The starting design is a 92-residue minibinder that lays its first strand alongside a strand of a bacterial GYD domain protein, while the rest of its sheet rests against the target's helices.

Target: MTKYLIQGTYTADGAKGLLAGGGSTRRQIVGDLVAQLGGSMEAFYFAFGESDVFAIVDVPDAATMTAIALTVGGSGAVAIETTVLITPEEVDAASGIAVNYTPPGG

Starting design: SMSYEEARKLVEEMFEEARKEGIPVEKFDFEEIVEKVYKGIGSKVTLKEDGEEINFIVLAIKEDEEYIYILAAYEKNGKYIPYVAKVKKKNH

The two are predicted to dock like this:
């Protein structure tokens, strides 16, 4: 399972649809899509700022994340960006890996 | 901006790739998708991973009971490259 941050920015038409359909309904729709494709949604929040919506999902692989992002963004209501997340524990595991590196002559 | 001939060629490649992946291309309107590509109309999705940014334009999505079908493209080195997906649903 790989964790992703999803950031979205609504179009004007997308924002109108959100207000008409409701924020809790949108959360349910996205959560159901993620679950349908074998993942789980950990967080879903609307925000003020550069991004309008944030979600955190756990999904089987990058292909699943791509499919979710293209399906949600492809509806035309929201522009989507995704970012791979790593846990502090995964950082700890990487810190234990020995690295052998020789810088170029200088 | 892309010429109409370039847009049409991209969509022809996209449909050929879709056929290879077993995507039912008859569910999609070829001329509609060419128009979207030519006009630069499409839903934008950005994937950021390992310092890489991939900018997709989603042109069409269809589904049936078992699959979600996606026709898209992304830009690399000033050229659009087709991206097609056939994604199996878990609760079939």
């Amino acid at each position: 399972m790989t964790k992703y941050l999803i950031q979205g920015t609504y179009t004007a038409d997308g924002a109108k649809g959100l207000l008409a359909g409701g924020g809790s309904t949108r959360r349910q729709i996205v959560g159901d899509l993620v679950a349908q494709l074998g993942g789980s949604m950990e967080a879903f929040y609307f925000a003020f700022g550069e991004s309008d919506v944030f979600a955190i999902v756990d999904v089987p692989d990058a292909a699943t994340m791509t499919a979710i992002a293209l399906t949600v963004g492809g509806s035309g209501a929201v522009a989507i960006e995704t970012t791979v997340l790593i846990t502090p524990e995964e950082v700890d595991a990487a810190s234990g890996i020995a690295v052998n590196y020789t810088p170029p002559g200088g | 901006s892309m010429s109409y001939e370039e847009a049409r060629k991209l969509v022809e490649e996209m449909f050929e790739e879709a056929r290879k992946e077993g995507i039912p291309v008859e569910k999609f309107d070829f001329e509609e998708i060419v128009e979207k590509v030519y006009k630069g109309i499409g839903s934008k999705v950005t994937l950021k991973e390992d310092g890489e940014e991939i900018n997709f334009i989603v042109l069409a999505i269809k589904e049936d009971e078992e699959y979600i079908y996606i026709l898209a493209a992304y830009e690399k080195n000033g050229k659009y490259i087709p991206y097609v997906a056939k994604v199996k649903k878990k609760n079939h």

Binder Thr46 and Lys48 pair with the target's backbone at Ile80 and Thr82. Binder Val45, Phe56, Val58, Ile70 and Tyr83 gather around target Leu70, and binder Lys90 meets target Gln36.

All structures and binding effects here are computed predictions, not measurements. Each mutant carries swaps in the binder and is compared with the baseline, the best design so far.

## Mutant 1

What does Val45Ile + Leu47Phe do?

Prediction: A weaker binder is expected, with no reliable pose. Val45 sits against target Ala69, Leu70, Gly73 and Ile80, and Leu47 against target Thr66 and Thr82. Larger side chains may crowd this seam between helix and strand.

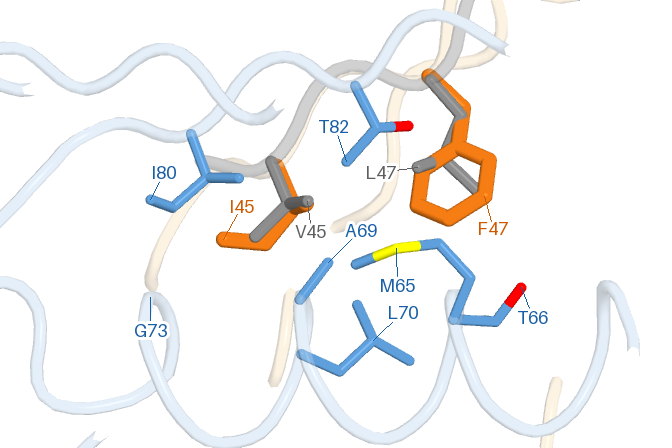
Val45Ile + Leu47Phe near target Thr66, Leu70 and Ile80, with old side chains gray, new ones orange and target residues blue. These views use one predicted model apiece and draw its polar contacts as dashes; the discussion ignores those that don't recur across predictions.

## Mutant 2

How does Lys48Glu + Ile68Val fare?

Prediction: It comes out behind, and its placement is uncertain. Lys48 forms a salt bridge with target Glu81, which glutamate would likely repel. Valine may also shorten third-strand Ile68's reach to target Leu37.

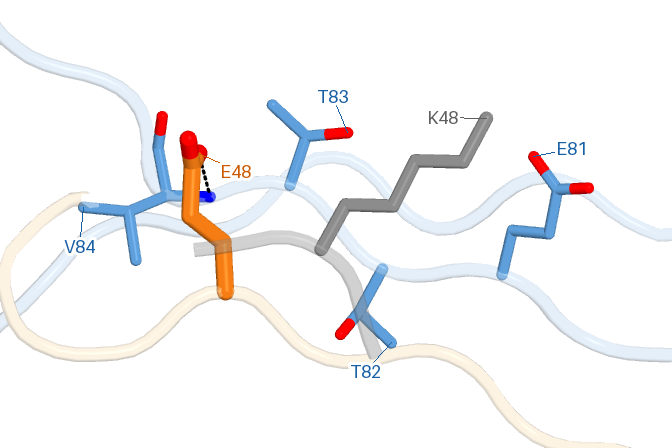
Lys48Glu near target Glu81 and Thr83.

## Mutant 3

What follows from Leu47Pro + Lys48Ile?

Prediction: Binding is predicted to weaken, and no dependable pose emerges. Proline tends to distort strands, and isoleucine cannot keep the salt bridge to target Glu81. Either could be responsible.

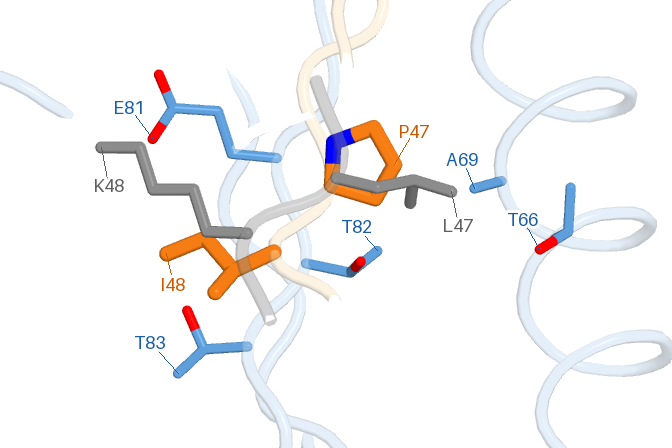
Leu47Pro + Lys48Ile, overlaid on the baseline pose, near target Thr66 and Glu81.

## Mutant 4

What about Thr46Tyr + Leu47Ser?

Prediction: The pair is predicted to impair binding, leaving the docking unresolved. Tyrosine adds bulk where the strands pair, while serine may be too short to replace leucine against target Thr66 and Thr82.

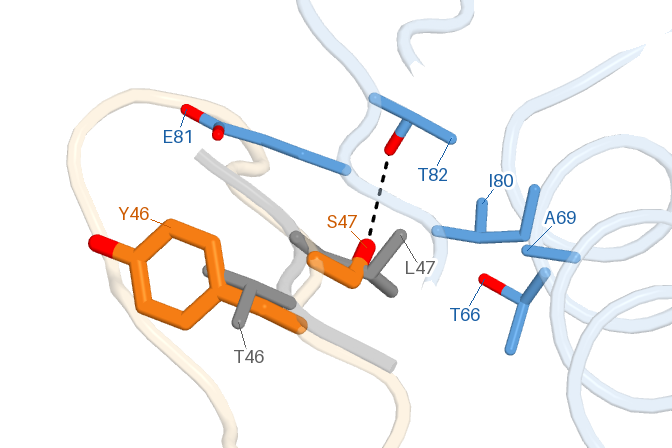
Thr46Tyr + Leu47Ser near target Thr66, Ile80 and Thr82.

## Mutant 5

What does Leu47Gln do alone?

Prediction: It is expected to be a stronger binder and becomes the baseline. Leucine's packing on target Thr66 and Thr82 gives way to a hydrogen bond with Thr66, and binder Glu49 gains one with target Tyr4. A polar amide seems to suit the threonine neighbour.

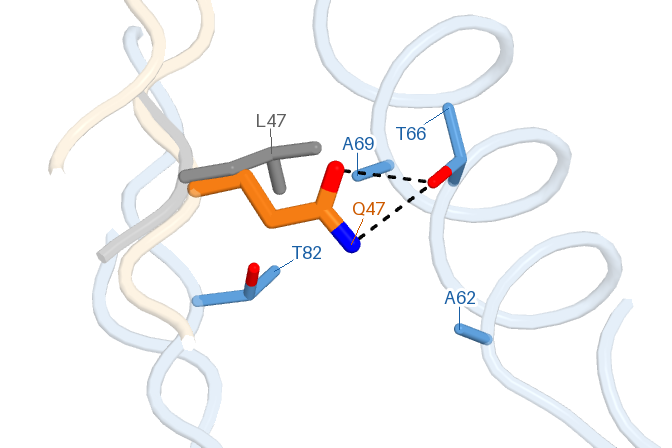
Leu47Gln near target Thr66 and Thr82.

## Mutant 6

How does Phe56Tyr + Lys90Ile compare?

Prediction: It comes out about level, so the baseline stays. Either second-strand ring covers target Thr66 and Leu70. In the loop, Ile90 keeps the backbone bond to target Gln36 and trades contact with target Gly38 for Leu37.

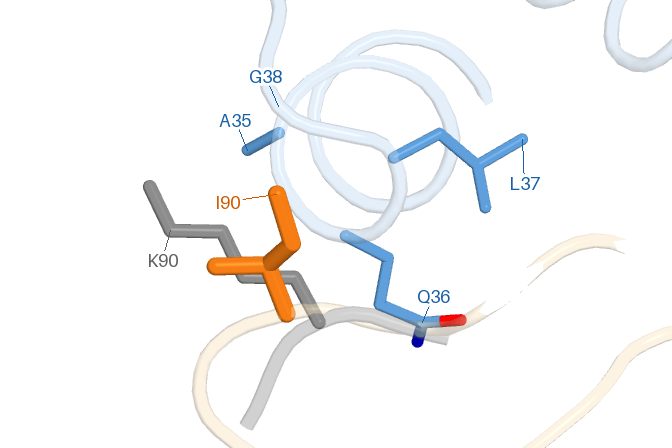
Lys90Ile near target Gln36, Leu37 and Gly38.

## Mutant 7

What happens with Lys48His + Ile61Val?

Prediction: The mutant is predicted to bind more tightly, and both swaps carry forward. His48 replaces the salt bridge to target Glu81 with a hydrogen bond and adds packing on target Thr82 and Thr83. Second-strand Val61 keeps target Thr71 but loses Gly74. The ring's broader contact may help, though neither swap is tested alone.

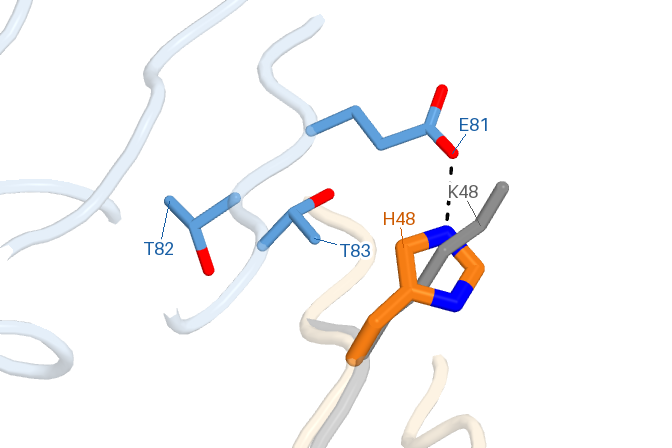
Lys48His near target Glu81, Thr82 and Thr83.

## Mutant 8

What is the effect of Thr46Ala + Lys89Phe?

Prediction: Little change in binding is expected, and neither swap is kept. Ala46 preserves the backbone bonds to target Ile80 and Thr82, which need no particular side chain. In the loop, Phe89 rests on target Gln36 and Leu37, which lysine only grazes, but binder Val87 loses Leu37.

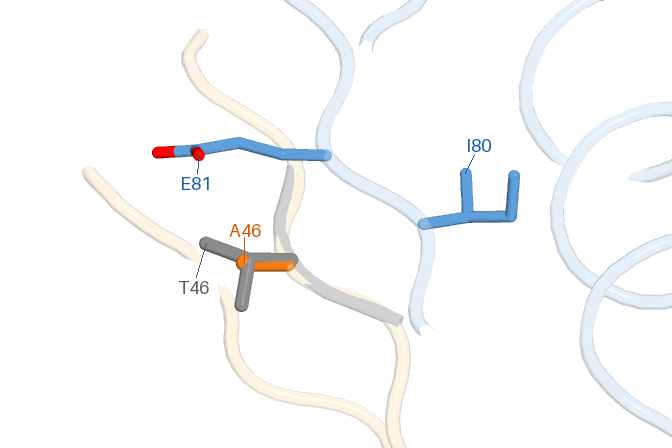
Thr46Ala near target Ile80 and Glu81.

## Mutant 9

How does Thr46Trp + Val58His fare?

Prediction: It falls far behind, with no trustworthy pose. Tryptophan may crowd the paired strands, while histidine puts a polar ring where second-strand Val58 meets the nonpolar surface of target Leu70 and Gly74.

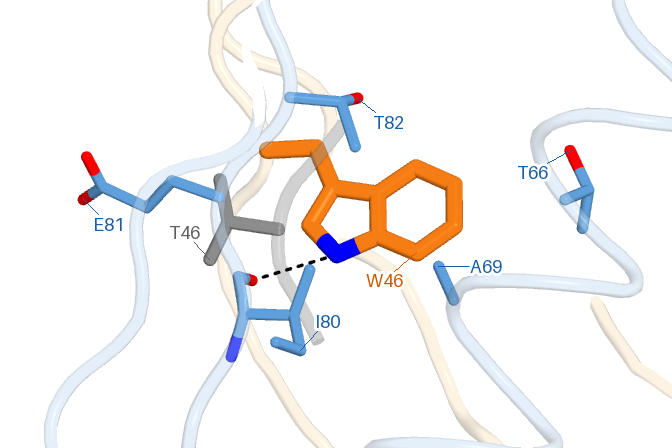
Thr46Trp near target Ile80, Glu81 and Thr82.

## Mutant 10

What does Ser43Gly + Lys90Val bring?

Prediction: A much stronger binder is expected, and it becomes the baseline. Val90 keeps the backbone bond to target Gln36 and adds packing on Gln36 and Leu37, a plausible nonpolar fit. First-strand Gly43 gives up serine's hydrogen bonds to target Gly73, Gly74 and Gly76. These contacts do not fully explain so large a gain.

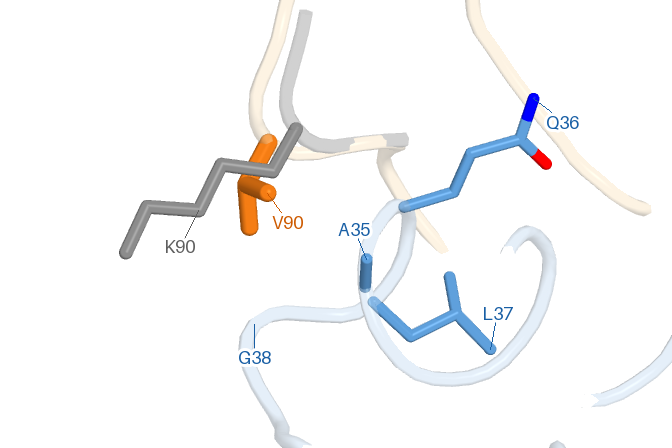
Lys90Val near target Gln36 and Leu37.

## Mutant 11

What about Lys44Pro + Val45Gly?

Prediction: Binding is predicted to be far weaker, and the binder finds no convincing placement. Lys44 pairs with target Ile80 through its backbone, and proline lacks a backbone NH. Glycine removes Val45's packing on target Ala69, Leu70 and Ile80.

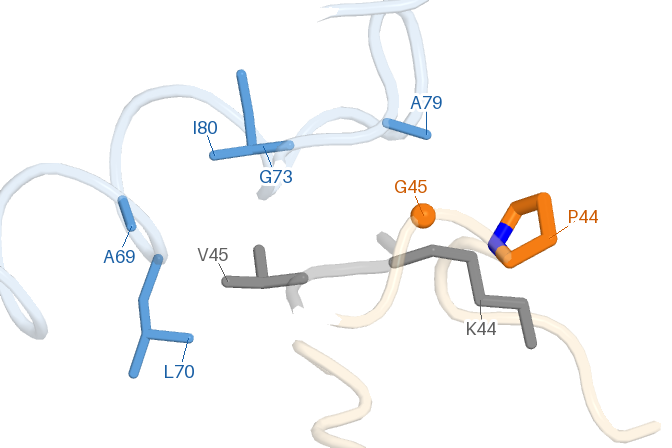
Lys44Pro + Val45Gly, overlaid on the baseline pose, near target Leu70, Ala79 and Ile80.

## Mutant 12

Where does Val45Trp + Glu49Asp land?

Prediction: It lands far behind, its pose in doubt. Tryptophan probably overfills valine's niche beside target Leu70 and Ile80, and the shorter aspartate may miss Glu49's hydrogen bond to target Tyr4.

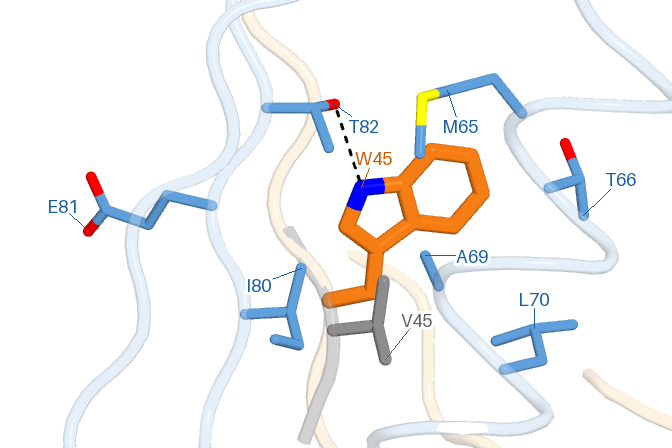
Val45Trp near target Ala69, Leu70 and Ile80.

## Mutant 13

What follows from Lys44Ala + Ile70Ser?

Prediction: This mutant is predicted to bind more weakly. Ala44 retains the backbone bond to target Ile80. On the third strand, Ser70 still touches target Leu70 but loses Ala67, suggesting poorer nonpolar cover of that helix.

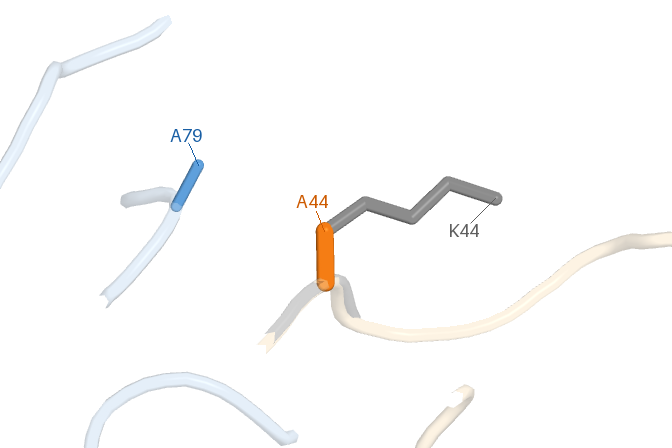
Lys44Ala near target Ala79.

## Mutant 14

What does Ile70Thr do alone?

Prediction: It is predicted to impair binding. Like serine, threonine keeps target Leu70 and loses Ala67, and binder Val87 also loses target Leu37. This single swap suggests the position needs isoleucine's length or nonpolar character.

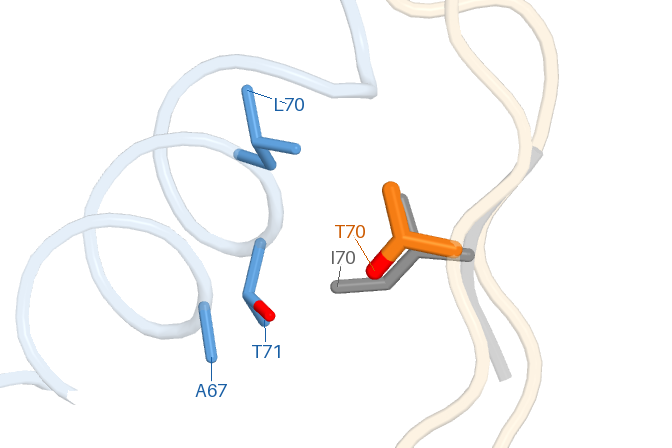
Ile70Thr near target Ala67, Leu70 and Thr71.

## Mutant 15

How does Gly43Ser + Thr46Ile compare?

Prediction: It comes out behind. Ser43 regains hydrogen bonds to target Gly73 and Gly76, and Ile46 keeps threonine's contacts, but binder Lys44 loses its backbone bond to target Ile80. Serine's bonds may come at the expense of strand pairing, though Ile46 could also be responsible.

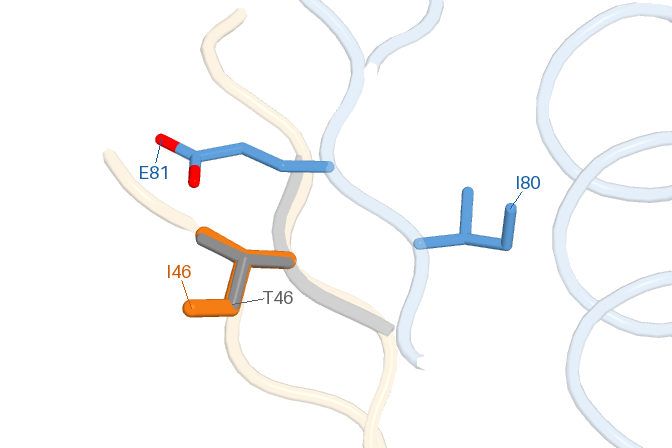
Thr46Ile near target Ile80 and Glu81.

## Mutant 16

What happens with Thr46Ile + Val87Ile?

Prediction: A weaker binder is expected. Ile46 retains the strand pairing, and fourth-strand Ile87 touches target Leu37 and Ala67 just as valine does. The contacts leave the drop unexplained.

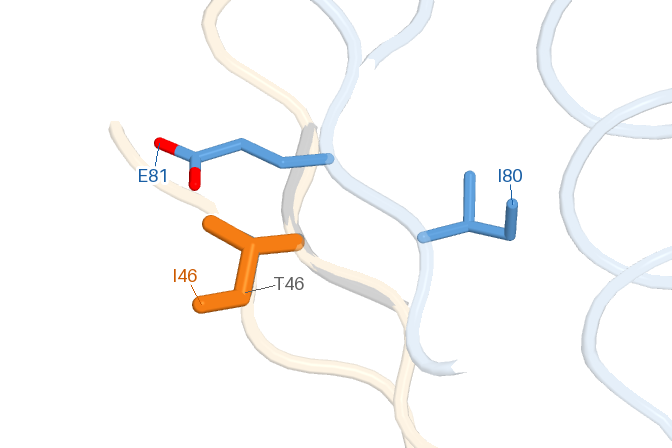
Thr46Ile beside target Ile80 and Glu81.

## Mutant 17

What is the effect of Glu49Asn?

Prediction: Binding is predicted to stay about the same, and the baseline stands. Asparagine loses the hydrogen bond to target Tyr4 and only brushes Tyr4 and Val84, so these contacts appear to contribute little.

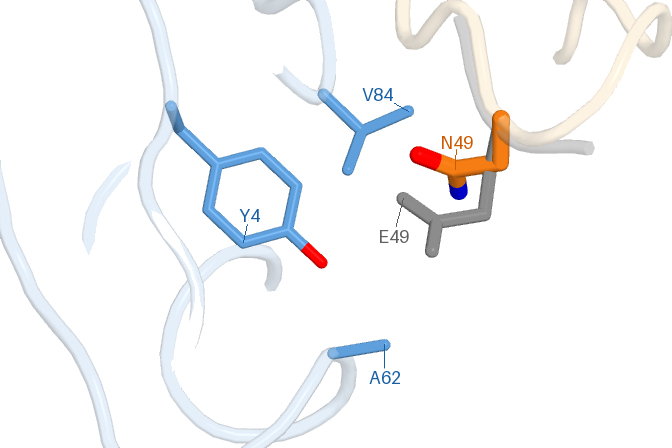
Glu49Asn near target Tyr4 and Val84.

## The resulting design

The best design is mutant 10, carrying Ser43Gly + Leu47Gln + Lys48His + Ile61Val + Lys90Val. It has a confidently modelled interface and is expected to bind far more tightly than the start.

Final design: SMSYEEARKLVEEMFEEARKEGIPVEKFDFEEIVEKVYKGIGGKVTQHEDGEEINFIVLAVKEDEEYIYILAAYEKNGKYIPYVAKVKKVNH

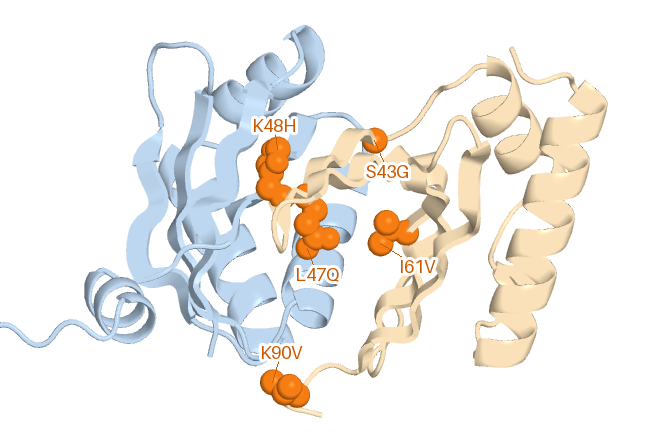
The final complex, with the target pale blue, the binder pale orange and side chains that differ from the start as orange spheres.

## What this target wants

The predictions favor an intact first strand, with binder positions 44, 46 and 48 pairing with the target's backbone at Ile80, Thr82 and Val84. Along it, they favor a compact valine at 45, a small residue at 46 and a glutamine at 47 that hydrogen-bonds to target Thr66. Histidine at 48 suits target Glu81, though it arrives together with Val61. Position 49 tolerates asparagine.

Around target Leu70 and Ala67, they favor a largely nonpolar face: an aromatic ring at 56, Val58 and Ile70, with the untested Tyr83 alongside. Binder Ile68, Val87 and Val90 cover target Leu37, and Val90 shares its gain with Gly43.

The clearest thing to avoid is a smaller, polar residue at binder position 70. Mutants with paired swaps also argue, less directly, against proline in the first strand, glycine or extra bulk at 45, isoleucine or large rings at 46, a negative charge at 48 and histidine at 58.